A phenylalanine sat near one end of a helical patch on the target, a polymerase beta nucleotidyltransferase domain-containing protein from the Microgenomates group. Nonpolar side chains ran along the helix from its ring, bordered by charged ones.

The target sequence: MISNTQKHELSAYFSGQPVDAVYLFGSQATGKGNKLSDIDVAVLFSEGLDDRQRFDLRLSMMSDVGKISHFYDNAEVVDLDNVPLALQYQAIAPRQELFVKNRTRQVLFEARVMSKFFDYVYFIKTNTSVGLAAIIR

The starting minibinder: NELSEVFLERMEEFREVGEDVEESAEGSEKGEEIREAFDDYVEQVDAVYPYLKERVKEDDDPELEKAAVEFISDLIRRKMKELRALQ

Predicted starting complex, target first:
């Protein structure tokens, strides 16, 4: 598990980045992590960045998060605007916030993910054959 | 507060729409489908509204409250439209 000191260092790091919210998720968020596990960080980037800018930022963040957390090559950074709904929900469900710059955007993003996720669950429950095809893809 | 007032107003409209749509399908197989959809749509709204209410209560931020009001109003309006489409 990363320490409270490391969490504060990560928060300070992200305060200087073009992000609106940052989450800790995966094993570090659920308390099942160890020193051999990955550290998984999900980022809601500031609006107005293009795909190339977000890609370049993700690479630098992976390196910097790895150094700060002492997970080095075992740090993952996820761009929440570019992942499937299931991963978006997985990232927000533990509600482990590392840093929040834009609370309104964070709250609306989470509400949107929750709404879409419950729509998806309801759709699967109601339309099993169609839902299986969507899941298998 | 404004979020709670808008929520209650929209849910009352939603209940009325549910009654109207169910009445139009009376005596058909669609009546049961509509009732099940209405119950499930209410559950979906009930998953989101308490979250928004808590966030607005925690932050004294008019911009957040305005955004939450618009979000919940739009969500409920969409569910009313979806329910009407089942007629």
């Amino acid at each position: 598990m990363i320490s409270n000191t490391q969490k504060h260092e990560l928060s300070a790091y992200f305060s200087g980045q073009p992000v609106d919210a940052v989450y800790l998720f995966g094993s570090q968020a659920t308390g099942k992590g160890n020193k051999l596990s990955d550290i998984d960080v999900a980022v809601l980037f500031s609006e107005g960045l293009d795909d190339r800018q977000r890609f370049d930022l993700r690479l630098s963040m992976m390196s910097d998060v790895g150094k700060i957390s002492h997970f080095y090559d075992n740090a993952e950074v996820v761009d929440l605007d570019n992942v499937p709904l299931a991963l978006q929900y997985q990232a927000i469900a533990p509600r482990q916030e590392l840093f929040v710059k834009n609370r309104t955007r964070q709250v609306l993003f989470e509400a949107r993910v929750m709404s879409k996720f419950f729509d998806y669950v309801y759709f699967i429950k109601t339309n099993t054959s169609v839902g299986l095809a969507a899941i298998i893809r | 507060n404004e979020l709670s007032e808008v929520f209650l107003e929209r849910m009352e409209e939603f209940r009325e729409v549910g009654e109207d749509v169910e009445e139009s399908a009376e005596g058909s197989e669609k009546g049961e489908e509509i009732r099940e959809a209405f119950d499930d749509y209410v559950e979906q709204v009930d998953a989101v509204y308490p979250y928004l209410k808590e966030r607005v209560k925690e932050d004294d931020d008019p911009e957040l409250e305005k955004a939450a009001v618009e979000f919940i109003s739009d969500l409920i309006r969409r569910k009313m439209k979806e329910l009407r489409a089942l007629q």

All structures and binding effects here came from computation, so they are plausible estimates rather than measurements. The binder laid its second and third helices against the patch, with its A47 on that phenylalanine, F118. Binder positions run to 87, and every higher number below belongs to the target.

The first design changed Q to A at position 44, L to G at 52 and R to D at 78. Predicted affinity fell sharply, and no reliable bound arrangement emerged. Q44 had rested on target D119 and L52 had grazed V107 and A111. Glycine may have loosened the second helix, but the three effects could not be separated.

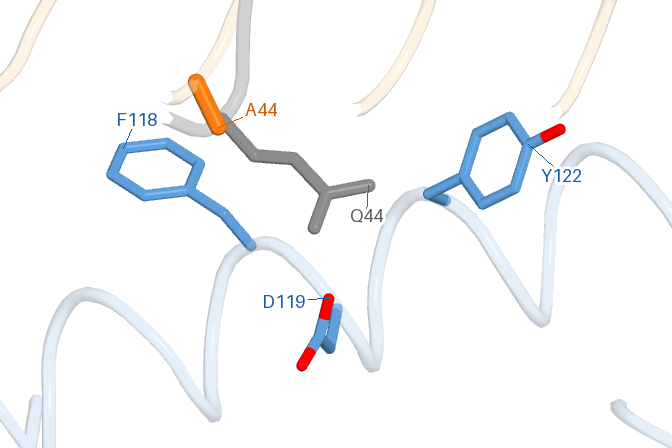
Q to A at position 44, overlaid on the earlier pose near target F118, D119 and Y122, with the old side chain gray, the new orange and target residues blue. Dashes in these pictures mark polar contacts in a single prediction; some don't hold up in repeat predictions, and the text doesn't count them.

Changing Y to F at position 51 of the starting binder was expected to hurt. The ring still lay against target E110 and M114, but its hydrogen bond to E110 went with the hydroxyl. New contacts elsewhere apparently did not compensate.

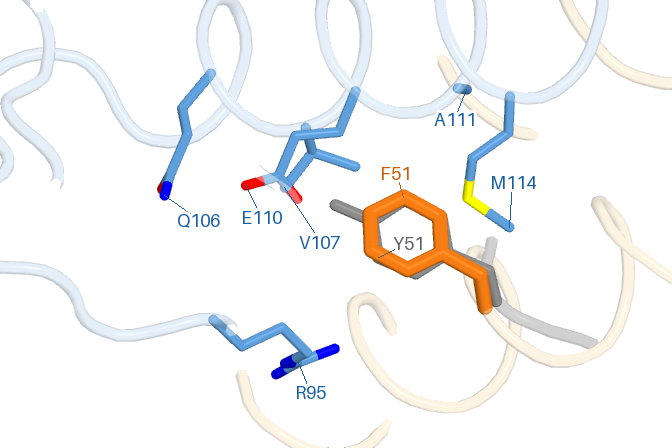
Y to F at position 51, beside target E110 and M114.

Next came Y to G at position 41, L to V at 64 and F to Y at 71, together predicted to destabilize the complex severely. Y41 had made no lasting contact, while L64 had covered target T104 and V107, and F71 had covered L108, A111 and R112. The variant could not be placed with confidence, leaving the cause open.

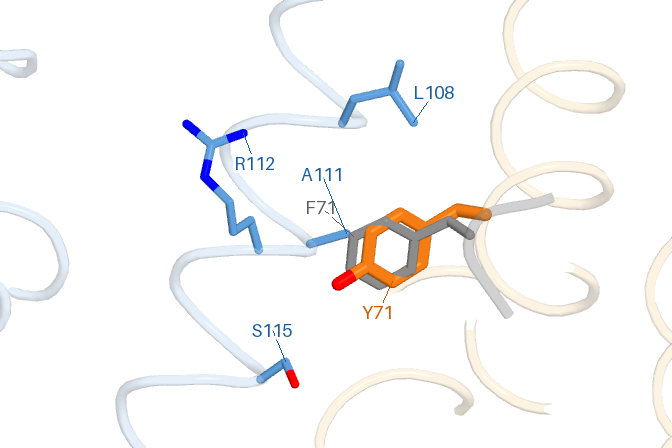
F to Y at position 71, near target L108, A111 and R112.

With V to I at position 48, predicted affinity rose greatly. From the second helix, valine had reached only target S115, whereas isoleucine also met M114 and F118. Its extra carbon probably filled a gap between nonpolar surfaces. This became the working design.

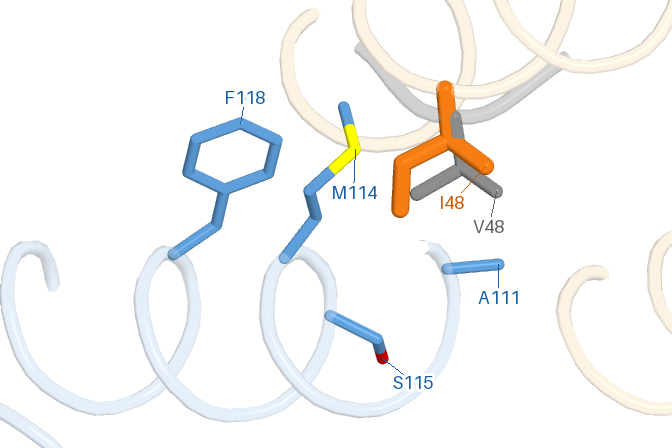
V to I at position 48, facing target M114, S115 and F118.

On that background, Y to R at position 51, E to Q at 63 and R to K at 78 were predicted to impair binding badly. R51 formed a salt bridge with target E110, but left V107 and came close to the positive R95. K78 only brushed D119, where the working design's R78 had made a salt bridge, along with a hydrogen bond to S115. Position 63 lost a faint contact with T104.

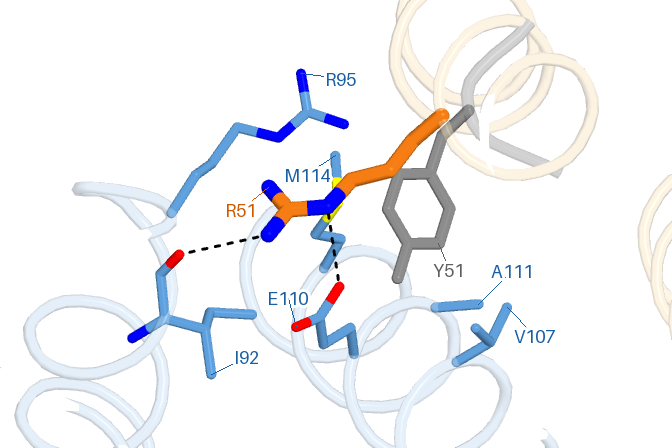
Y to R at position 51, among target R95, V107 and E110.

Alone, F to Y at position 71 brought a large decrease in predicted affinity. The ring kept its neighbors and added hydrogen bonds to target S115 and the backbone of A111, but binder I48 lost its packing against S115. The hydroxyl may have crowded a snug spot, or cost more to pull from water than its bonds repaid.

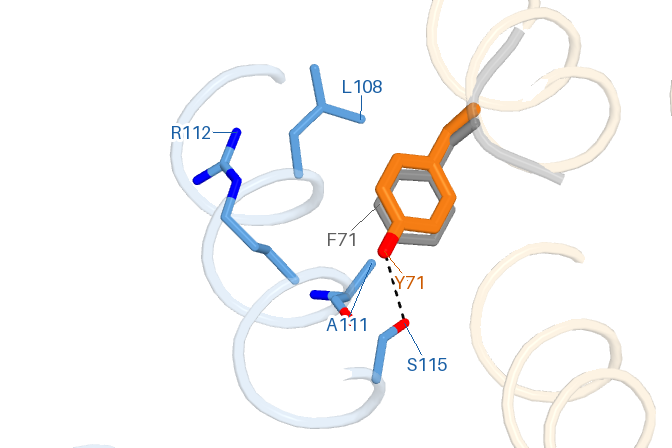
F to Y at position 71, beside target A111 and S115.

A design combining Q to H at position 44, L to A at 64 and K to M at 79 was expected to hurt considerably. It gave no trustworthy model of the complex. Q44 had leaned on target F118, L64 on T104 and V107, and K79 had paired with D119, so lost packing and lost charge were both plausible causes.

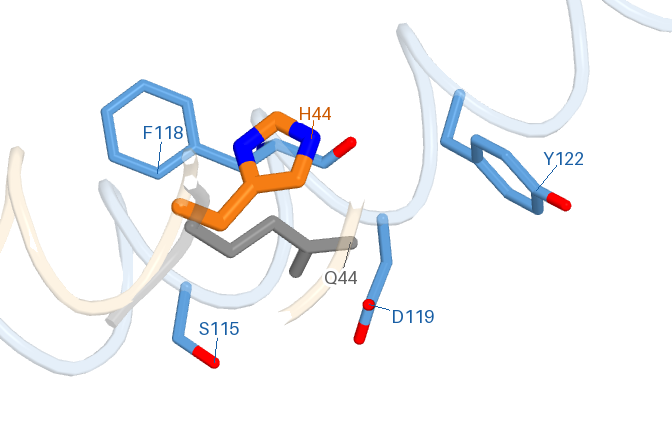
Q to H at position 44, overlaid on the earlier pose near target F118 and D119.

The mutation F to Y at position 7 was predicted to improve binding, and it joined I48 in the working design. Neither residue at this first-helix position held any steady contact with the target, so the contacts did not explain the gain.

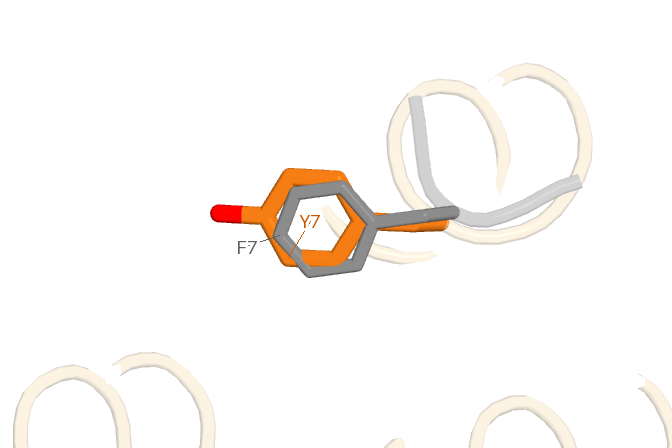
F to Y at position 7, with no target residue close enough to show.

After E to D at position 82, predicted affinity was about the same. The shorter acid no longer sat near the negative target D119, suggesting that any repulsion there had mattered little. E82 stayed.

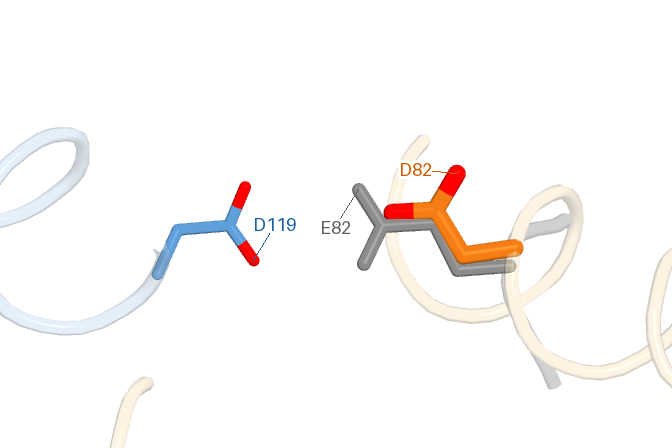
E to D at position 82, with target D119.

Swapping L to S at position 52 was predicted to destabilize the complex greatly, and the binder's placement became uncertain. Leucine had only skimmed target V107 and A111, so it may have served mainly to support the binder's own helices, a job poorly suited to a small polar residue.

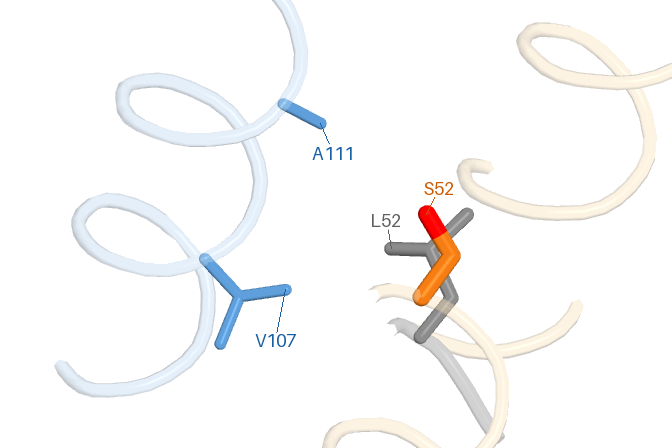
L to S at position 52, near target V107 and A111.

R to S at position 78 was expected to make little difference and was not kept. It removed a hydrogen bond to target S115 and a salt bridge to D119. Such polar contacts often compete with water, which may explain why they were dispensable.

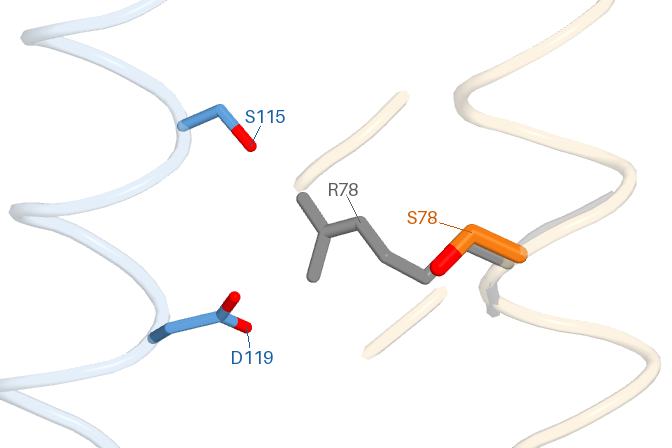
R to S at position 78, with target S115 and D119.

With A to I at position 67, in the third helix, predicted affinity dropped steeply. Isoleucine kept alanine's contact with target L108 and added T104. Despite the extra contact, its branched bulk probably did not fit where the helices approached closely.

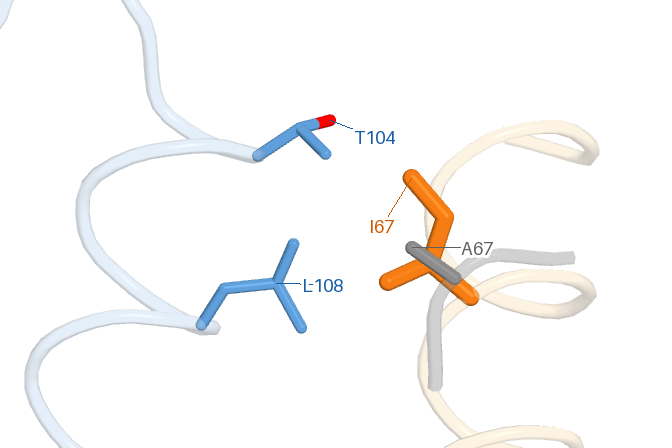
A to I at position 67, facing target T104 and L108.

Y to R at position 51, now by itself, was predicted to impair binding severely. Arginine again paired with target E110 and hydrogen-bonded to the backbone of I92, but gave up V107 and sat near R95. Charge repulsion and the missing ring likely outweighed the new bonds.

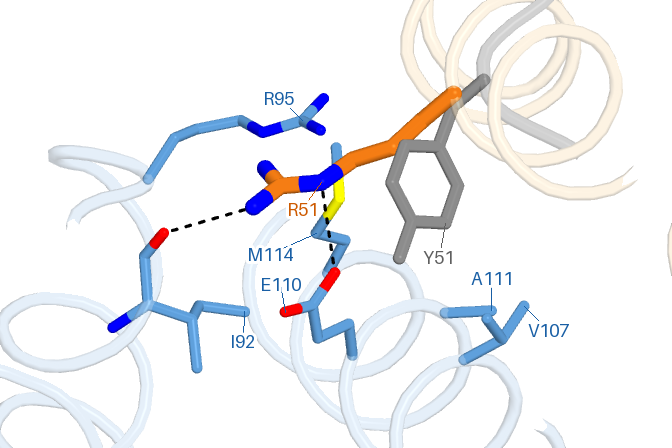
Y to R at position 51, among target I92, R95 and E110.

The next design carried E to Q at position 16, D to H at 40 and A to R at 47, and was predicted to stabilize the complex. Where D40 had touched only target Y122, H40 also packed against F118 and hydrogen-bonded to D119. R47 kept alanine's contact with F118, and position 16 stayed off the interface. Binder Q44 gained a hydrogen bond to the backbone of S115, while R78 lost its bond to that residue. Replacing an acid with a ring plausibly suited this aromatic, acidic corner, though no mutation was tested alone. All three entered the working design.

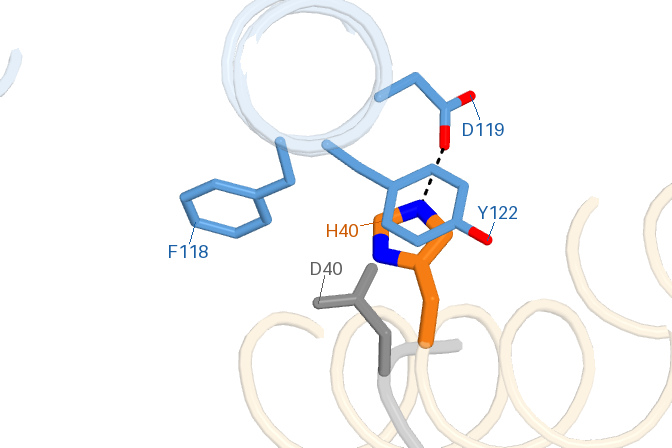
D to H at position 40, beside target F118, D119 and Y122.

Repeating R to S at position 78 on this background left predicted affinity essentially unchanged. By now arginine had no persistent target contact to lose, and serine made none. R78 remained.

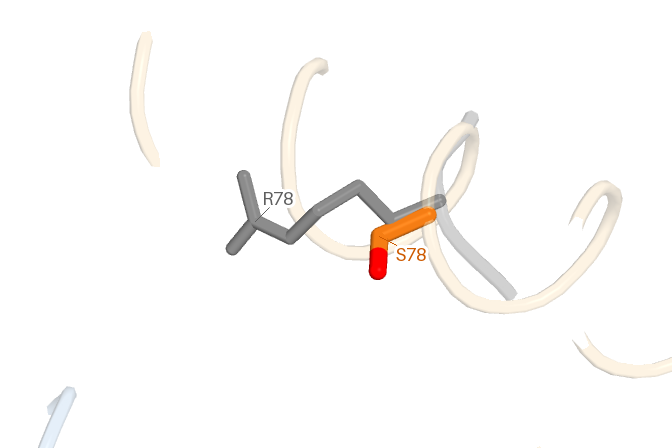
R to S at position 78, with no target residue near enough to draw.

Together, A to F at position 37, Y to F at 51 and L to V at 64 were expected to hurt. F37 reached target Y122 and F123, and V64 touched R103 and T104 in place of V107. F51 again lacked the hydrogen bond to E110, a likely contributor given its earlier result.

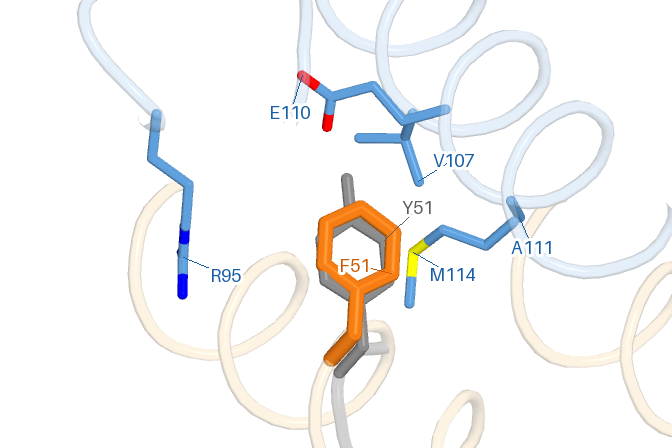
Y to F at position 51, near target V107, E110 and M114.

On its own, A to F at position 37 was predicted to leave binding much as it was. A glancing contact with target Y122 became fuller packing, to no evident benefit. That pointed to position 51, 64 or both as the source of the preceding loss.

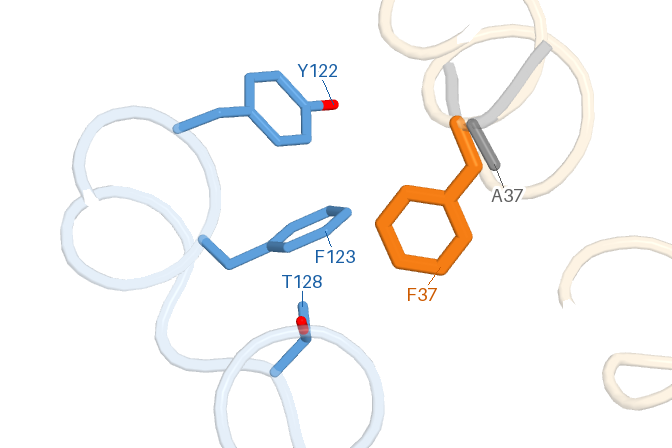
A to F at position 37, with target Y122, F123 and T128.

The best design overall therefore carried Y7, Q16, H40, R47 and I48. Its interface was modelled with confidence, and its predicted affinity was far above that of the start.

Its sequence: NELSEVYLERMEEFRQVGEDVEESAEGSEKGEEIREAFDHYVEQVDRIYPYLKERVKEDDDPELEKAAVEFISDLIRRKMKELRALQ

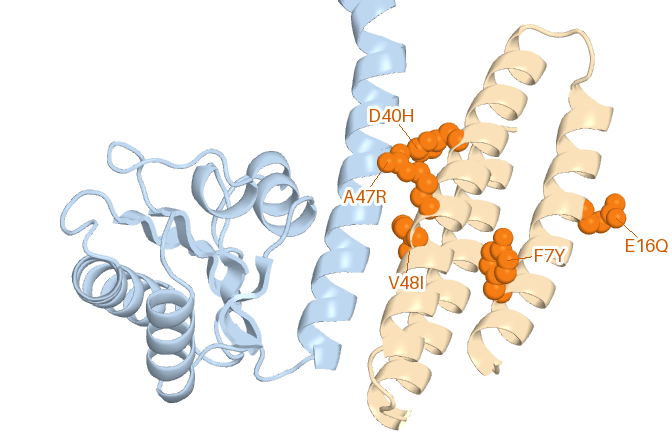
The final complex, with the target pale blue, the binder pale orange and the changed side chains as orange spheres.

For this target, the predictions favored closely fitted nonpolar packing with polar partners around it. At the center, that meant isoleucine at binder position 48 against M114 and F118, tyrosine at 51 to cover V107 and hydrogen-bond to E110, and phenylalanine at 71 over L108 and A111. Position 67 did better small, and 52 as leucine. H40 and R47 were favored as part of a set, joining Q44 around F118. The best design also retained L64 on V107 and salt bridges from R55 to E97 and E110, D59 to R103, and K79 to D119, though none of these was tested in isolation.

The predictions argued against arginine or phenylalanine at 51, a hydroxyl at 71, branched bulk at 67 and a small polar residue at 52. Added contacts were a poor guide by themselves: several mutations made new ones while predicted affinity fell.